The target is a Zetaproteobacteria protein of the DIM6/NTAB family, a conserved protein or domain typically associated with flavoprotein oxygenases. Its binding site combines a strand with neighboring helix and loop residues, and the binder is a 115-residue nanobody.

Target sequence: MILDFDELSSGQRYFQTIQTLMPRPIAWVLTEHENGGYNLAPFSFFTAICSEPPLLMLSLGLKPGGGFKDTRINLERSKRCVIHIPDRAMLEAMNASSATLSANISEVEQLGLALKPFDGFTLPRLADARVAYGCKLHEIMEIGAGPQSLLFVQIERMFIDDVILDDAAQADRIKVDALKLDPVARLGANEYGFLHDIKHIKRPD

Starting nanobody: QVQLVESGGGLVQAGGSLRLSCAASGFTFSSSPMYWYRQAPGKEREWVAAIAANGTTTEYADSVKGRFTISRDNAKNTVYLQMNSLKPEDTAVYYCYVAYRGDYWGQGTQVTVSA

Here is the predicted structure of the unmutated complex.
């Protein structure tokens, strides 16, 4: 079948895009509320951008009913966030964290998630997450009618749990075993996926 | 280079109004959300208001909701803060801010609200 996107509504364009733009990595983002509690929310419009400076990007819409999401408000205020890569064991807690709560309610406390200090960074990290990026706000750009917010964040610190390391690590290139990380991927609608098979294919000369 | 220049501050009695302006240059204003912050004597700088790049969405600190209105004119590269029902607690230096390849602040404009 062929779909003419000019004939689709905004909601249909979104739905049809996420049905095929998969698997998507998930950023599980911790930010600090004004009262000192922590917001925690997942976003699947998430990608690496460039390495100089080392940037990640999140694309956020508005809350249902309008207004900026707490992740954006908190990041604008504190200039800092921690992005986690959720794994299979964290799926249910991560999915529950997508609920919209009142401002200044700590999602971490509501879900009973443990925090640890993030050495060399001003915000804590989730104790059980295997990967965390400590990031500072670099730039906010807005596009589209919503608007959609593009949040560019610069990586300052990275935590990697040693249990996910590949045994063949080189001195200047730390390798992660993708199946040990076991990350959650976002699929269409209410579906998530996991890595199953890894193929090793030499790049052509 | 990014430049932000605030104006429109002054002395006003409680219950009065002021309109601040921020003239912006040196970045892609029409794709950048814009912000107002303020700093009262002896206090840290605090966020006041934010406006989306296309002007359609705004957010306010609880202390100013219903009294302050942020707006922008993308043809003039200018952000405004309309401050109504001013209180002595609103006395501060008001700053325009943008996150554009780093943090950029204006020099600020003083607002003084007398009892």
């Amino acid at each position: 079948m062929i779909l003419d996107f000019d004939e689709l509504s905004s909601g249909q364009r979104y739905f049809q895009t996420i049905q095929t733009l998969m698997p998507r990595p998930i950023a599980w983002v911790l930010t600090e509320h004004e009262n000192g509690g922590y917001n925690l929310a997942p976003f699947s419009f998430f990608t690496a951008i460039c390495s100089e400076p080392p940037l990640l990007m999140l694309s956020l819409g508005l809350k249902p009913g309008g207004g900026f999401k707490d992740t954006r408000i908190n990041l604008e205020r504190s200039k800092r966030c921690v992005i986690h890569i959720p794994d299979r064991a964290m799926l249910e807690a991560m999915n529950a964290s997508s609920a919209t709560l009142s401002a200044n309610i700590s999602e971490v406390e509501q879900l009973g998630l443990a925090l640890k200090p993030f050495d060399g960074f001003t915000l804590p990290r989730l104790a059980d997450a295997r990967v965390a990026y400590g990031c500072k706000l670099h730039e906010i750009m807005e596009i589209g009618a919503g608007p959609q917010s593009l949040l560019f964040v610069q990586i300052e610190r990275m935590f990697i749990d040693d249990v996910i390391l590949d045994d063949a690590a080189q001195a200047d290139r730390i390798k992660v075993d993708a199946l040990k990380l076991d990350p959650v991927a976002r699929l269409g609608a209410n579906e998530y996926g996991f890595l199953h098979d890894i193929k090793h294919i030499k790049r052509p000369d | 280079q990014v430049q932000l220049v605030e104006s429109g501050g002054g002395l006003v009695q409680a219950g009065g109004s002021l309109r601040l302006s921020c003239a912006a240059s040196g970045f892609t204003f029409s794709s950048s959300p814009m912000y107002w912050y303020r700093q009262a004597p002896g206090k840290e700088r605090e966020w006041v208001a934010a406006i989306a790049a296309n002007g359609t969405t705004t957010e306010y600190a609880d202390s100013v909701k219903g009294r302050f209105t942020i707006s922008r004119d993308n043809a003039k590269n200018t952000v405004y803060l309309q401050m109504n029902s001013l209180k002595p607690e609103d006395t501060a230096v008001y700053y325009c801010y943008v996150a554009y390849r780093g943090d950029y602040w204006g020099q600020g404009t003083q607002v003084t609200v007398s009892a």

On the target, the strand runs from L137 to E142, with R72, E76, K79, L62 and F68 also part of the site. Numbering is sequential along each chain and follows no antibody scheme. All structures and binding effects here come from computation, not measurement. Each mutant is built from and compared with the parent sequence, meaning the best design so far.

We begin in the binder's CDR2 loop with A to L at position 50 and E to M at position 59. A50 grazes target F68 and E76, while E59 hydrogen bonds to the F68 backbone and rests against F68 and I73. Is this mutant an improvement or a regression? A predicted regression, with no reliable bound structure. Methionine cannot reproduce glutamate's hydrogen bond, but either replacement could be responsible.

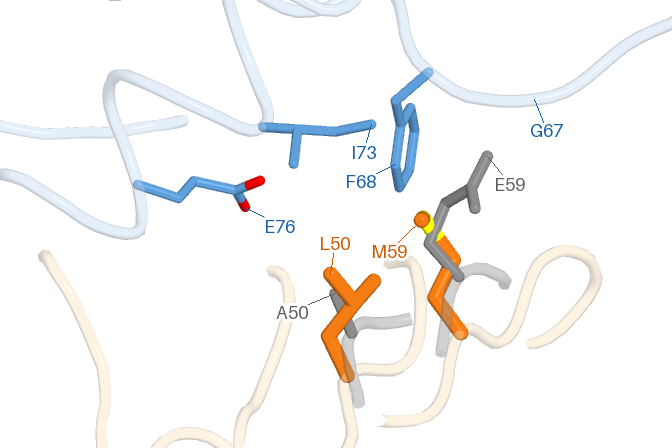
Binder replacements A to L at 50 and E to M at 59 near target F68, I73 and E76, with old side chains gray, new ones orange and target residues blue. Dashes in these pictures mark polar contacts in a single prediction; some don't hold up in repeat predictions, and the text doesn't count them.

Binder S32, in CDR1, only brushes target I140. Does S to N at position 32 help or hurt? It hurts predicted binding. The mutant cannot be placed confidently, and serine's faint contact does not explain why.

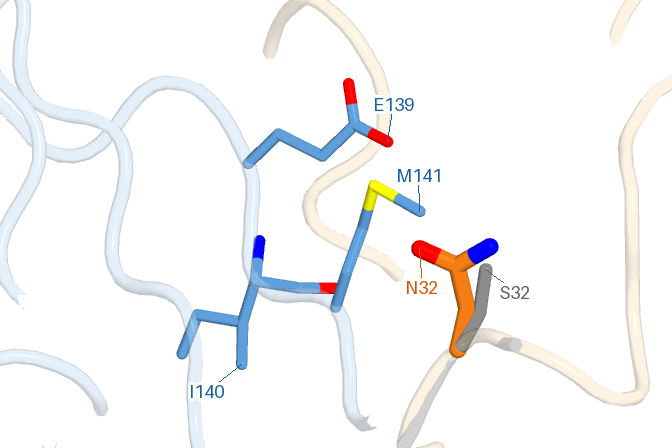
S to N at position 32, beside target E139, I140 and M141.

In CDR3, binder D103 lies just within reach of target K79. What is the verdict on D to I at position 103? Detrimental, by prediction, and the binding arrangement is uncertain. A hydrophobic side chain may suit the lysine's surroundings less well than an acid does.

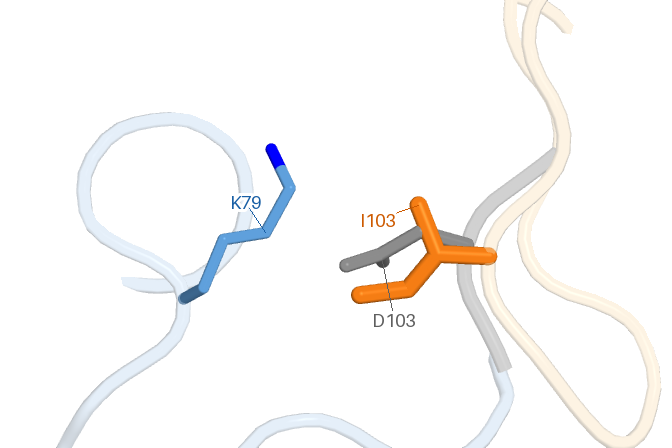
D to I at position 103 near target K79, with the mutant overlaid on the parent's pose.

Binder T57, in CDR2, rests against target G67 and F68. Can you tell whether T to I at position 57 improves binding? Yes, predicted binding improves. I57 keeps the F68 contact and reaches target L62, although binder E59 loses its hydrogen bond and packing with F68. Isoleucine is branched like threonine but wholly nonpolar, which probably suits this hydrophobic patch. I57 joins the parent sequence.

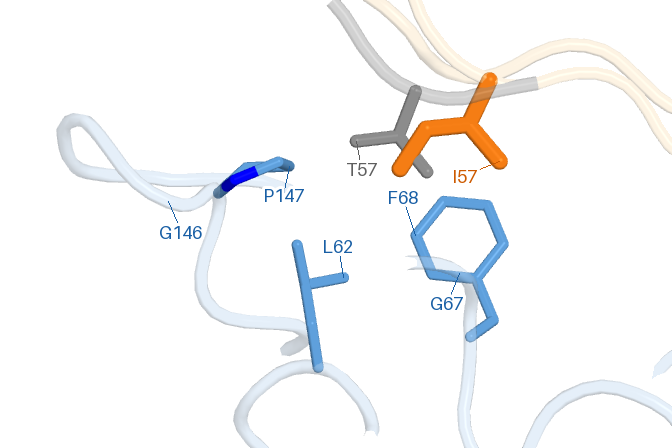
T to I at position 57, among target L62, G67, F68 and P147.

Now take A to Q at position 99, where the CDR3 alanine sits against target L137 and E139. Is that an improvement or a regression? A large computed regression. No dependable complex emerges, so we can only guess that the longer side chain is hard to accommodate in this parent sequence.

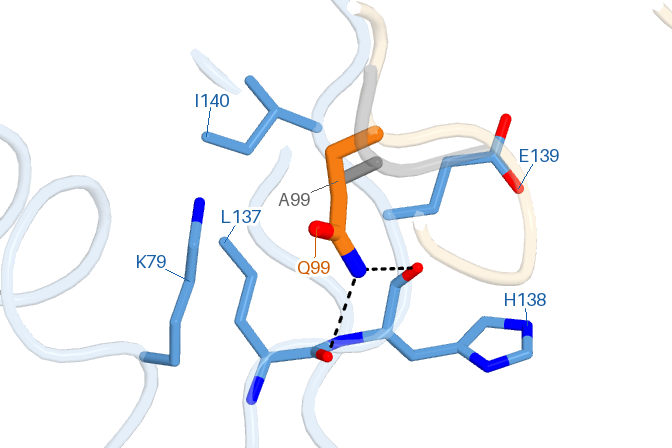
A to Q at position 99, with target K79 and L137 through I140.

The next mutant pairs S to H at position 32 with R to Q at position 101. Binder S32 skims target I140, and the backbone of R101, in CDR3, hydrogen bonds to target E139. Does the pair help or hurt? It helps in the prediction, and both replacements are carried forward. H32 hydrogen bonds to E139 and lies against E139 and M141. Q101 keeps the E139 bond and pairs its backbone with that of target H138, while binder W47 loses contact with target R77. A fuller grip on the strand likely explains the gain, though neither replacement can be credited alone.

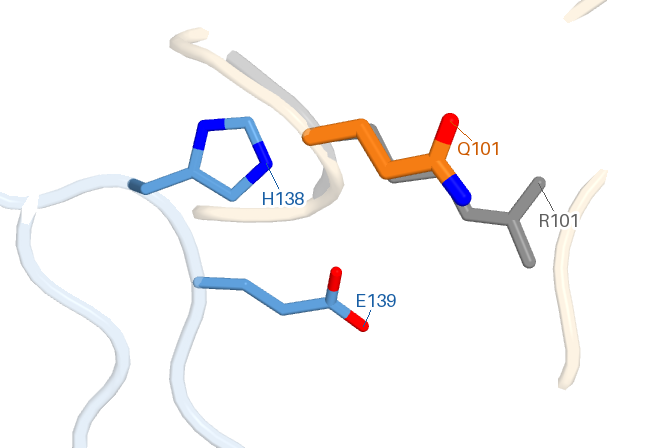
R to Q at position 101, beside target H138 and E139.

Consider A to G at position 53, Y to N at position 97 and Y to G at position 100. In CDR2, A53 touches target E142 and bonds to it through its backbone; in CDR3, Y97 leans on target K79 and Y100 on E139. What is your verdict? Strongly detrimental to predicted binding, with no trustworthy pose. Removing two rings sacrifices packing surface, and the glycines may loosen the loops.

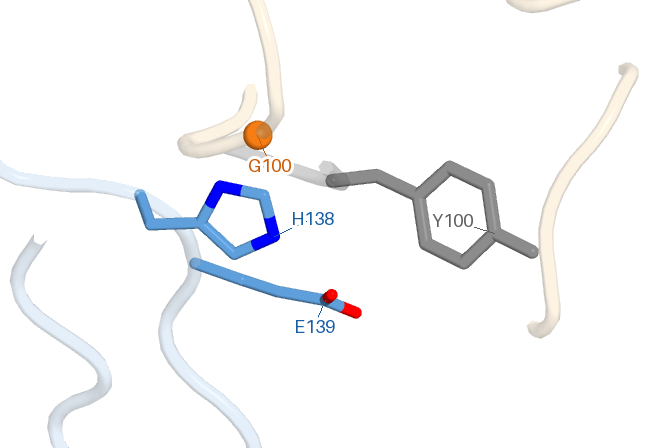
Y to G at position 100, near target H138 and E139.

Another mutant combines H to L at position 32, E to T at position 59 and Y to R at position 100. Binder H32 engages target E139 and M141, E59 grazes F68, and Y100 rests on E139. Would you say binding improves? No, computed binding declines sharply. L32 keeps only M141, T59 meets target I73, and R100 hardly reaches the strand. Binder W47 and W105 gain contacts, but the backbone hydrogen bonds from binder S31 to target E142 and from binder A99 to target I140 disappear. Weaker strand pairing is a plausible cause.

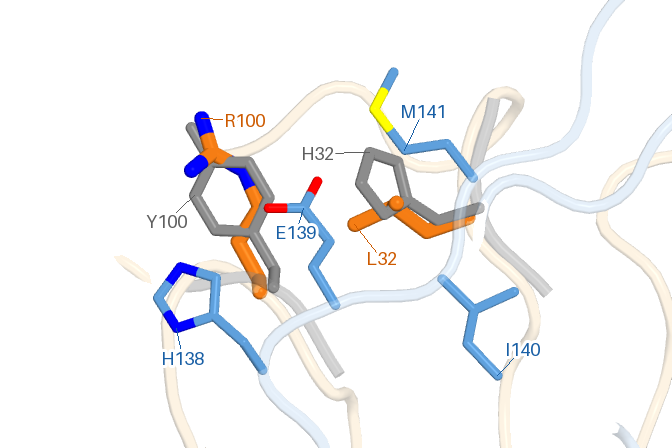
H to L at position 32 and Y to R at position 100, along target H138 through M141.

Binder A52, in CDR2, sits against target F68. Is A to S at position 52 an improvement or a regression? Neither: predicted binding is on par, and the parent sequence keeps alanine. S52 still meets F68, suggesting room for a hydroxyl, though binder D103 slips off target K79.

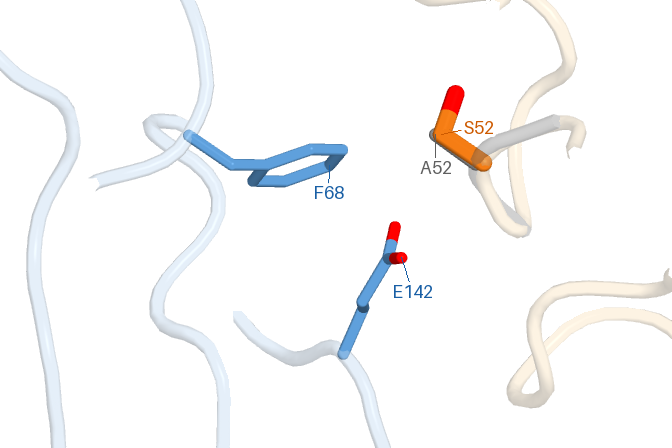
A to S at position 52, with target F68 and E142.

Try P to F at position 33 with Y to F at position 100. The CDR1 proline nestles against target I140 and E142, and the tyrosine against E139. Do these replacements help or hurt? They hurt badly in the prediction, leaving no convincing complex. A bulky ring in place of compact proline looks more disruptive than a lost hydroxyl, but the two effects are not separated.

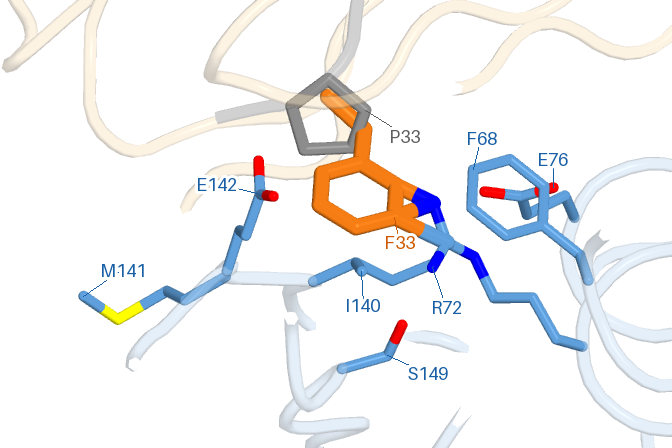
P to F at position 33, among target F68, R72, I140 and E142.

Binder S31, in CDR1, shares a backbone hydrogen bond with target E142. What is the verdict on S to I at position 31? Neutral for modelled binding, so serine stays. I31 preserves the bond and adds contact with target M141. Because the bond uses main-chain atoms, it can presumably survive this change of side chain.

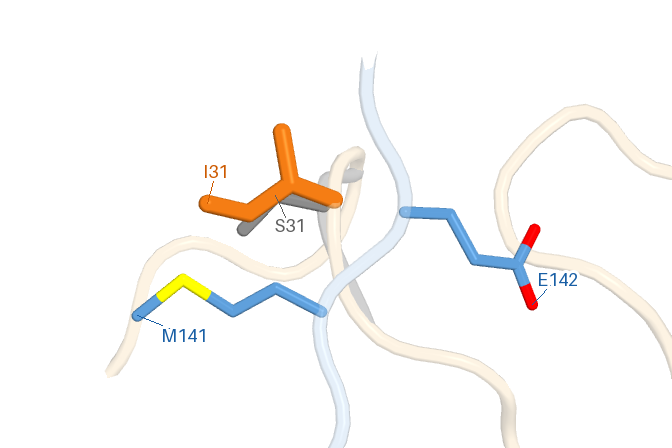
S to I at position 31, beside target M141 and E142.

Next come P to D at position 33, Y to N at position 35 and Y to F at position 100. Binder P33 touches target I140 and E142, its CDR1 neighbor Y35 contacts and hydrogen bonds to E76, and Y100 touches E139. Does binding improve over the parent sequence? No, it is predicted to fall steeply. N35 and F100 keep their partners, and some contacts form elsewhere, but binder H32 loses target M141. D33 makes a salt bridge with target R72 while lying close to E76 and E142, so repulsion between acids may outweigh the attraction.

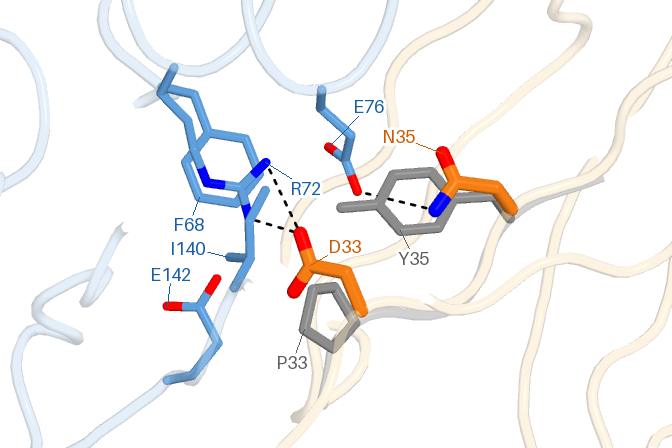
P to D at position 33 and Y to N at position 35, near target R72, E76, I140 and E142.

Now combine S to M at position 31, H to K at position 32 and Y to E at position 97. Binder S31 bonds to the target's E142 backbone, H32 engages E139 and M141, and Y97 lies against K79. Is this an improvement or a regression? A regression, as computed. M31 keeps the backbone bond, and salt bridges form from K32 to target E139 and from binder E97 and D103 to target K79. K32 lacks histidine's M141 contact, however. Surface charge pairs must compete with water, so they may not repay the lost ring packing.

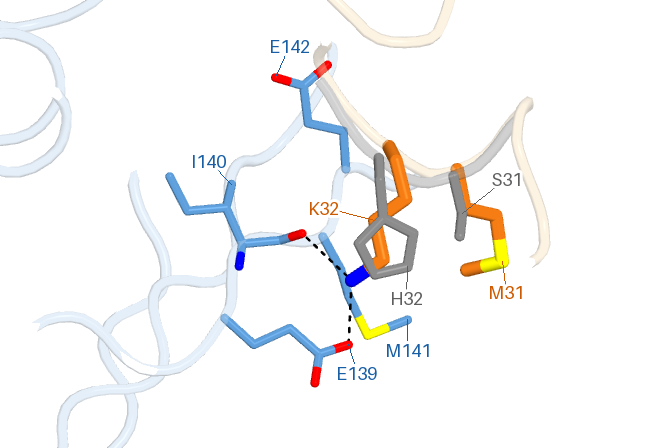
S to M at position 31 and H to K at position 32, along target E139 through E142.

Binder P33 rests on target I140 and E142, while the backbone of binder Q101 bonds to H138 and E139. Does P to E at position 33, together with Q to K at position 101, help or hurt? It hurts predicted binding greatly. There is no reliable structure to inspect, but an acid near target E142 is again a suspect.

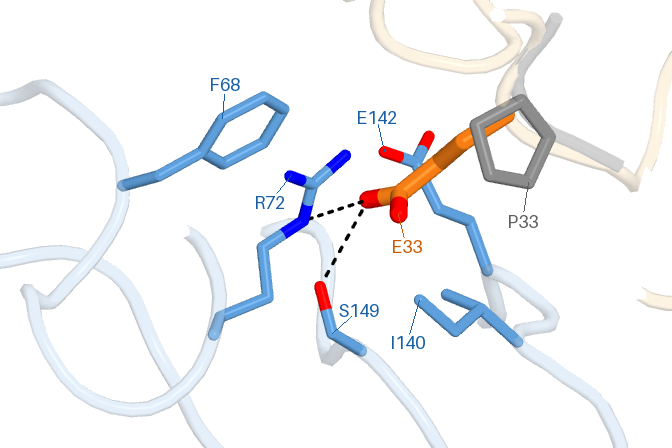
P to E at position 33, among target F68, R72, I140 and E142.

Take A to S at position 52 with A to F at position 99. Binder A52 touches target F68; A99 touches L137 and pairs with the I140 backbone. Your verdict? Detrimental, according to the prediction. S52 makes only faint contacts. F99 reaches target K79 and L137 but loses the I140 bond, while binder Y37 loses its hydrogen bonds and binder H32 its M141 contact. Since the serine alone is neutral, the large ring probably disturbs the fit.

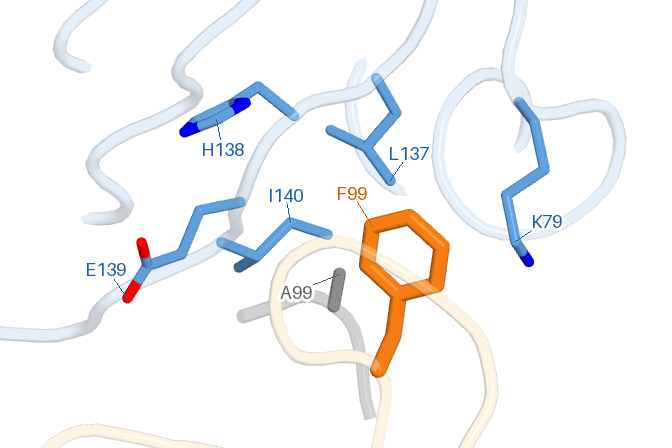
A to F at position 99, with target K79 and L137 through I140.

Within CDR1, consider S to L at position 31 and Y to R at position 35. S31 bonds to the target's E142 backbone, and Y35 both touches and hydrogen bonds to target E76. Would you expect improved binding? No, predicted binding drops a long way, and no pose is credible. Arginine might complement E76, but target R72 and K79 could repel it, and the leucine's share is unknown.

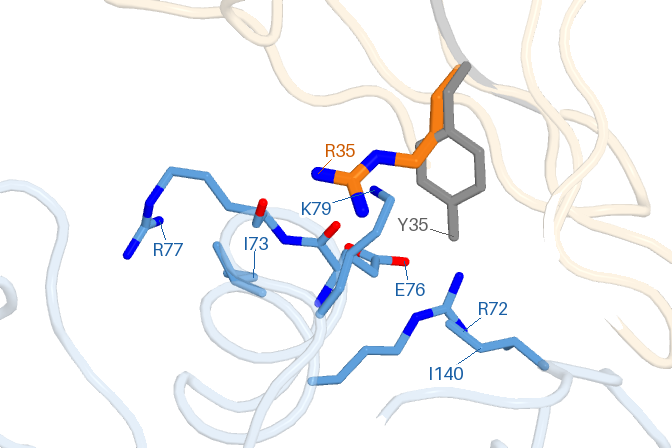
Y to R at position 35 near target R72, E76 and K79, with the mutant overlaid on the parent's pose.

A CDR3 mutant carries Y to F at position 97, A to Q at position 99 and D to E at position 103. Binder Y97 and D103 lie against target K79, while A99 touches L137 and bonds to the I140 backbone. Is it an improvement or a regression? A predicted improvement, and all three replacements enter the parent sequence. Q99 keeps the I140 bond, stretches along target L137, H138 and E139, and hydrogen bonds to K79 and the L137 backbone. F97 and E103 now only graze K79, and binder Y37 loses its bonds to target E76 and K79.

Recall how poorly glutamine fares alone. The replacements at 97 and 103 may make room for it, but the parent sequence has also acquired H32 and Q101, so the source of the difference is uncertain.

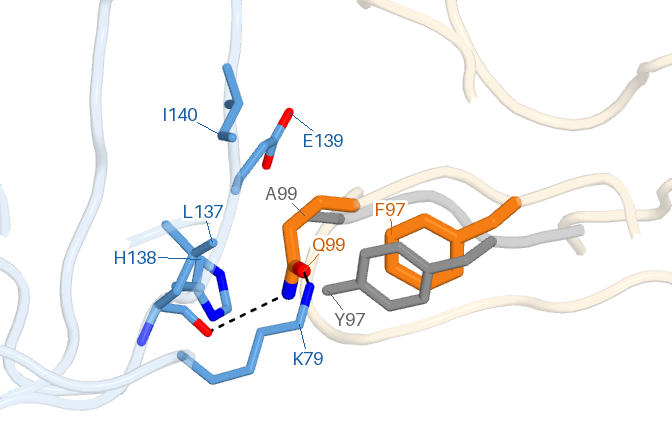
A to Q at position 99 and Y to F at position 97, with target K79 and L137 through I140.

Now try H to N at position 32, F to Y at position 97 and Q to R at position 101. Binder H32 engages target E139 and M141, F97 brushes K79, and Q101 touches H138 and pairs with its backbone. Does this combination help or hurt? It severely hurts computed binding, and the complex is left unresolved. Losing the histidine's contacts may contribute, in keeping with asparagine's earlier result at 32, but the other replacements could matter too.

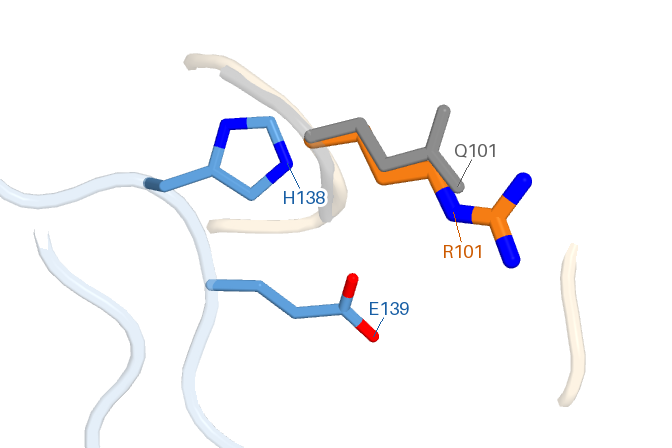
Q to R at position 101, beside target H138 and E139.

The best design overall carries H32, I57, F97, Q99, Q101 and E103. It is predicted to bind far better than the starting nanobody, with moderate confidence in its modelled interface.

Final sequence: QVQLVESGGGLVQAGGSLRLSCAASGFTFSSHPMYWYRQAPGKEREWVAAIAANGTITEYADSVKGRFTISRDNAKNTVYLQMNSLKPEDTAVYYCFVQYQGEYWGQGTQVTVSA

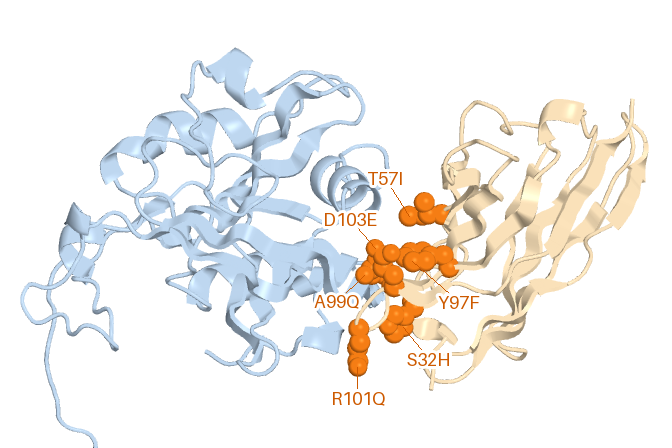
The whole final complex, with the target pale blue, the binder pale orange and side chains that differ from the start as orange spheres.

What, then, does this target want? The predictions favor a binder that holds the target strand through backbone hydrogen bonds: binder positions 31 and 53 to E142, 99 to I140, and 101 and 102 to H138. Around that pairing, they favor hydrophobic isoleucine at 57 against target L62 and F68, histidine at 32 to both bond with E139 and cover M141, and glutamine at 99 to link K79 with the strand. Only I57 proves beneficial alone. H32 arrives with Q101, and Q99 with F97 and E103, so those sets are best kept together. The best design also retains compact P33, with Y35 against target E76 and Y100 against target E139.

The predictions discourage asparagine at binder position 32, isoleucine at 103 and probably a large ring at 99. Mutants with bulk or an acid at 33, or without the tyrosines at 35 or 100, also fare poorly, though each carries several replacements. Added salt bridges do not ensure a predicted gain on this surface of mixed charges, so check a new charge against all its neighbors and preserve the strand pairing first.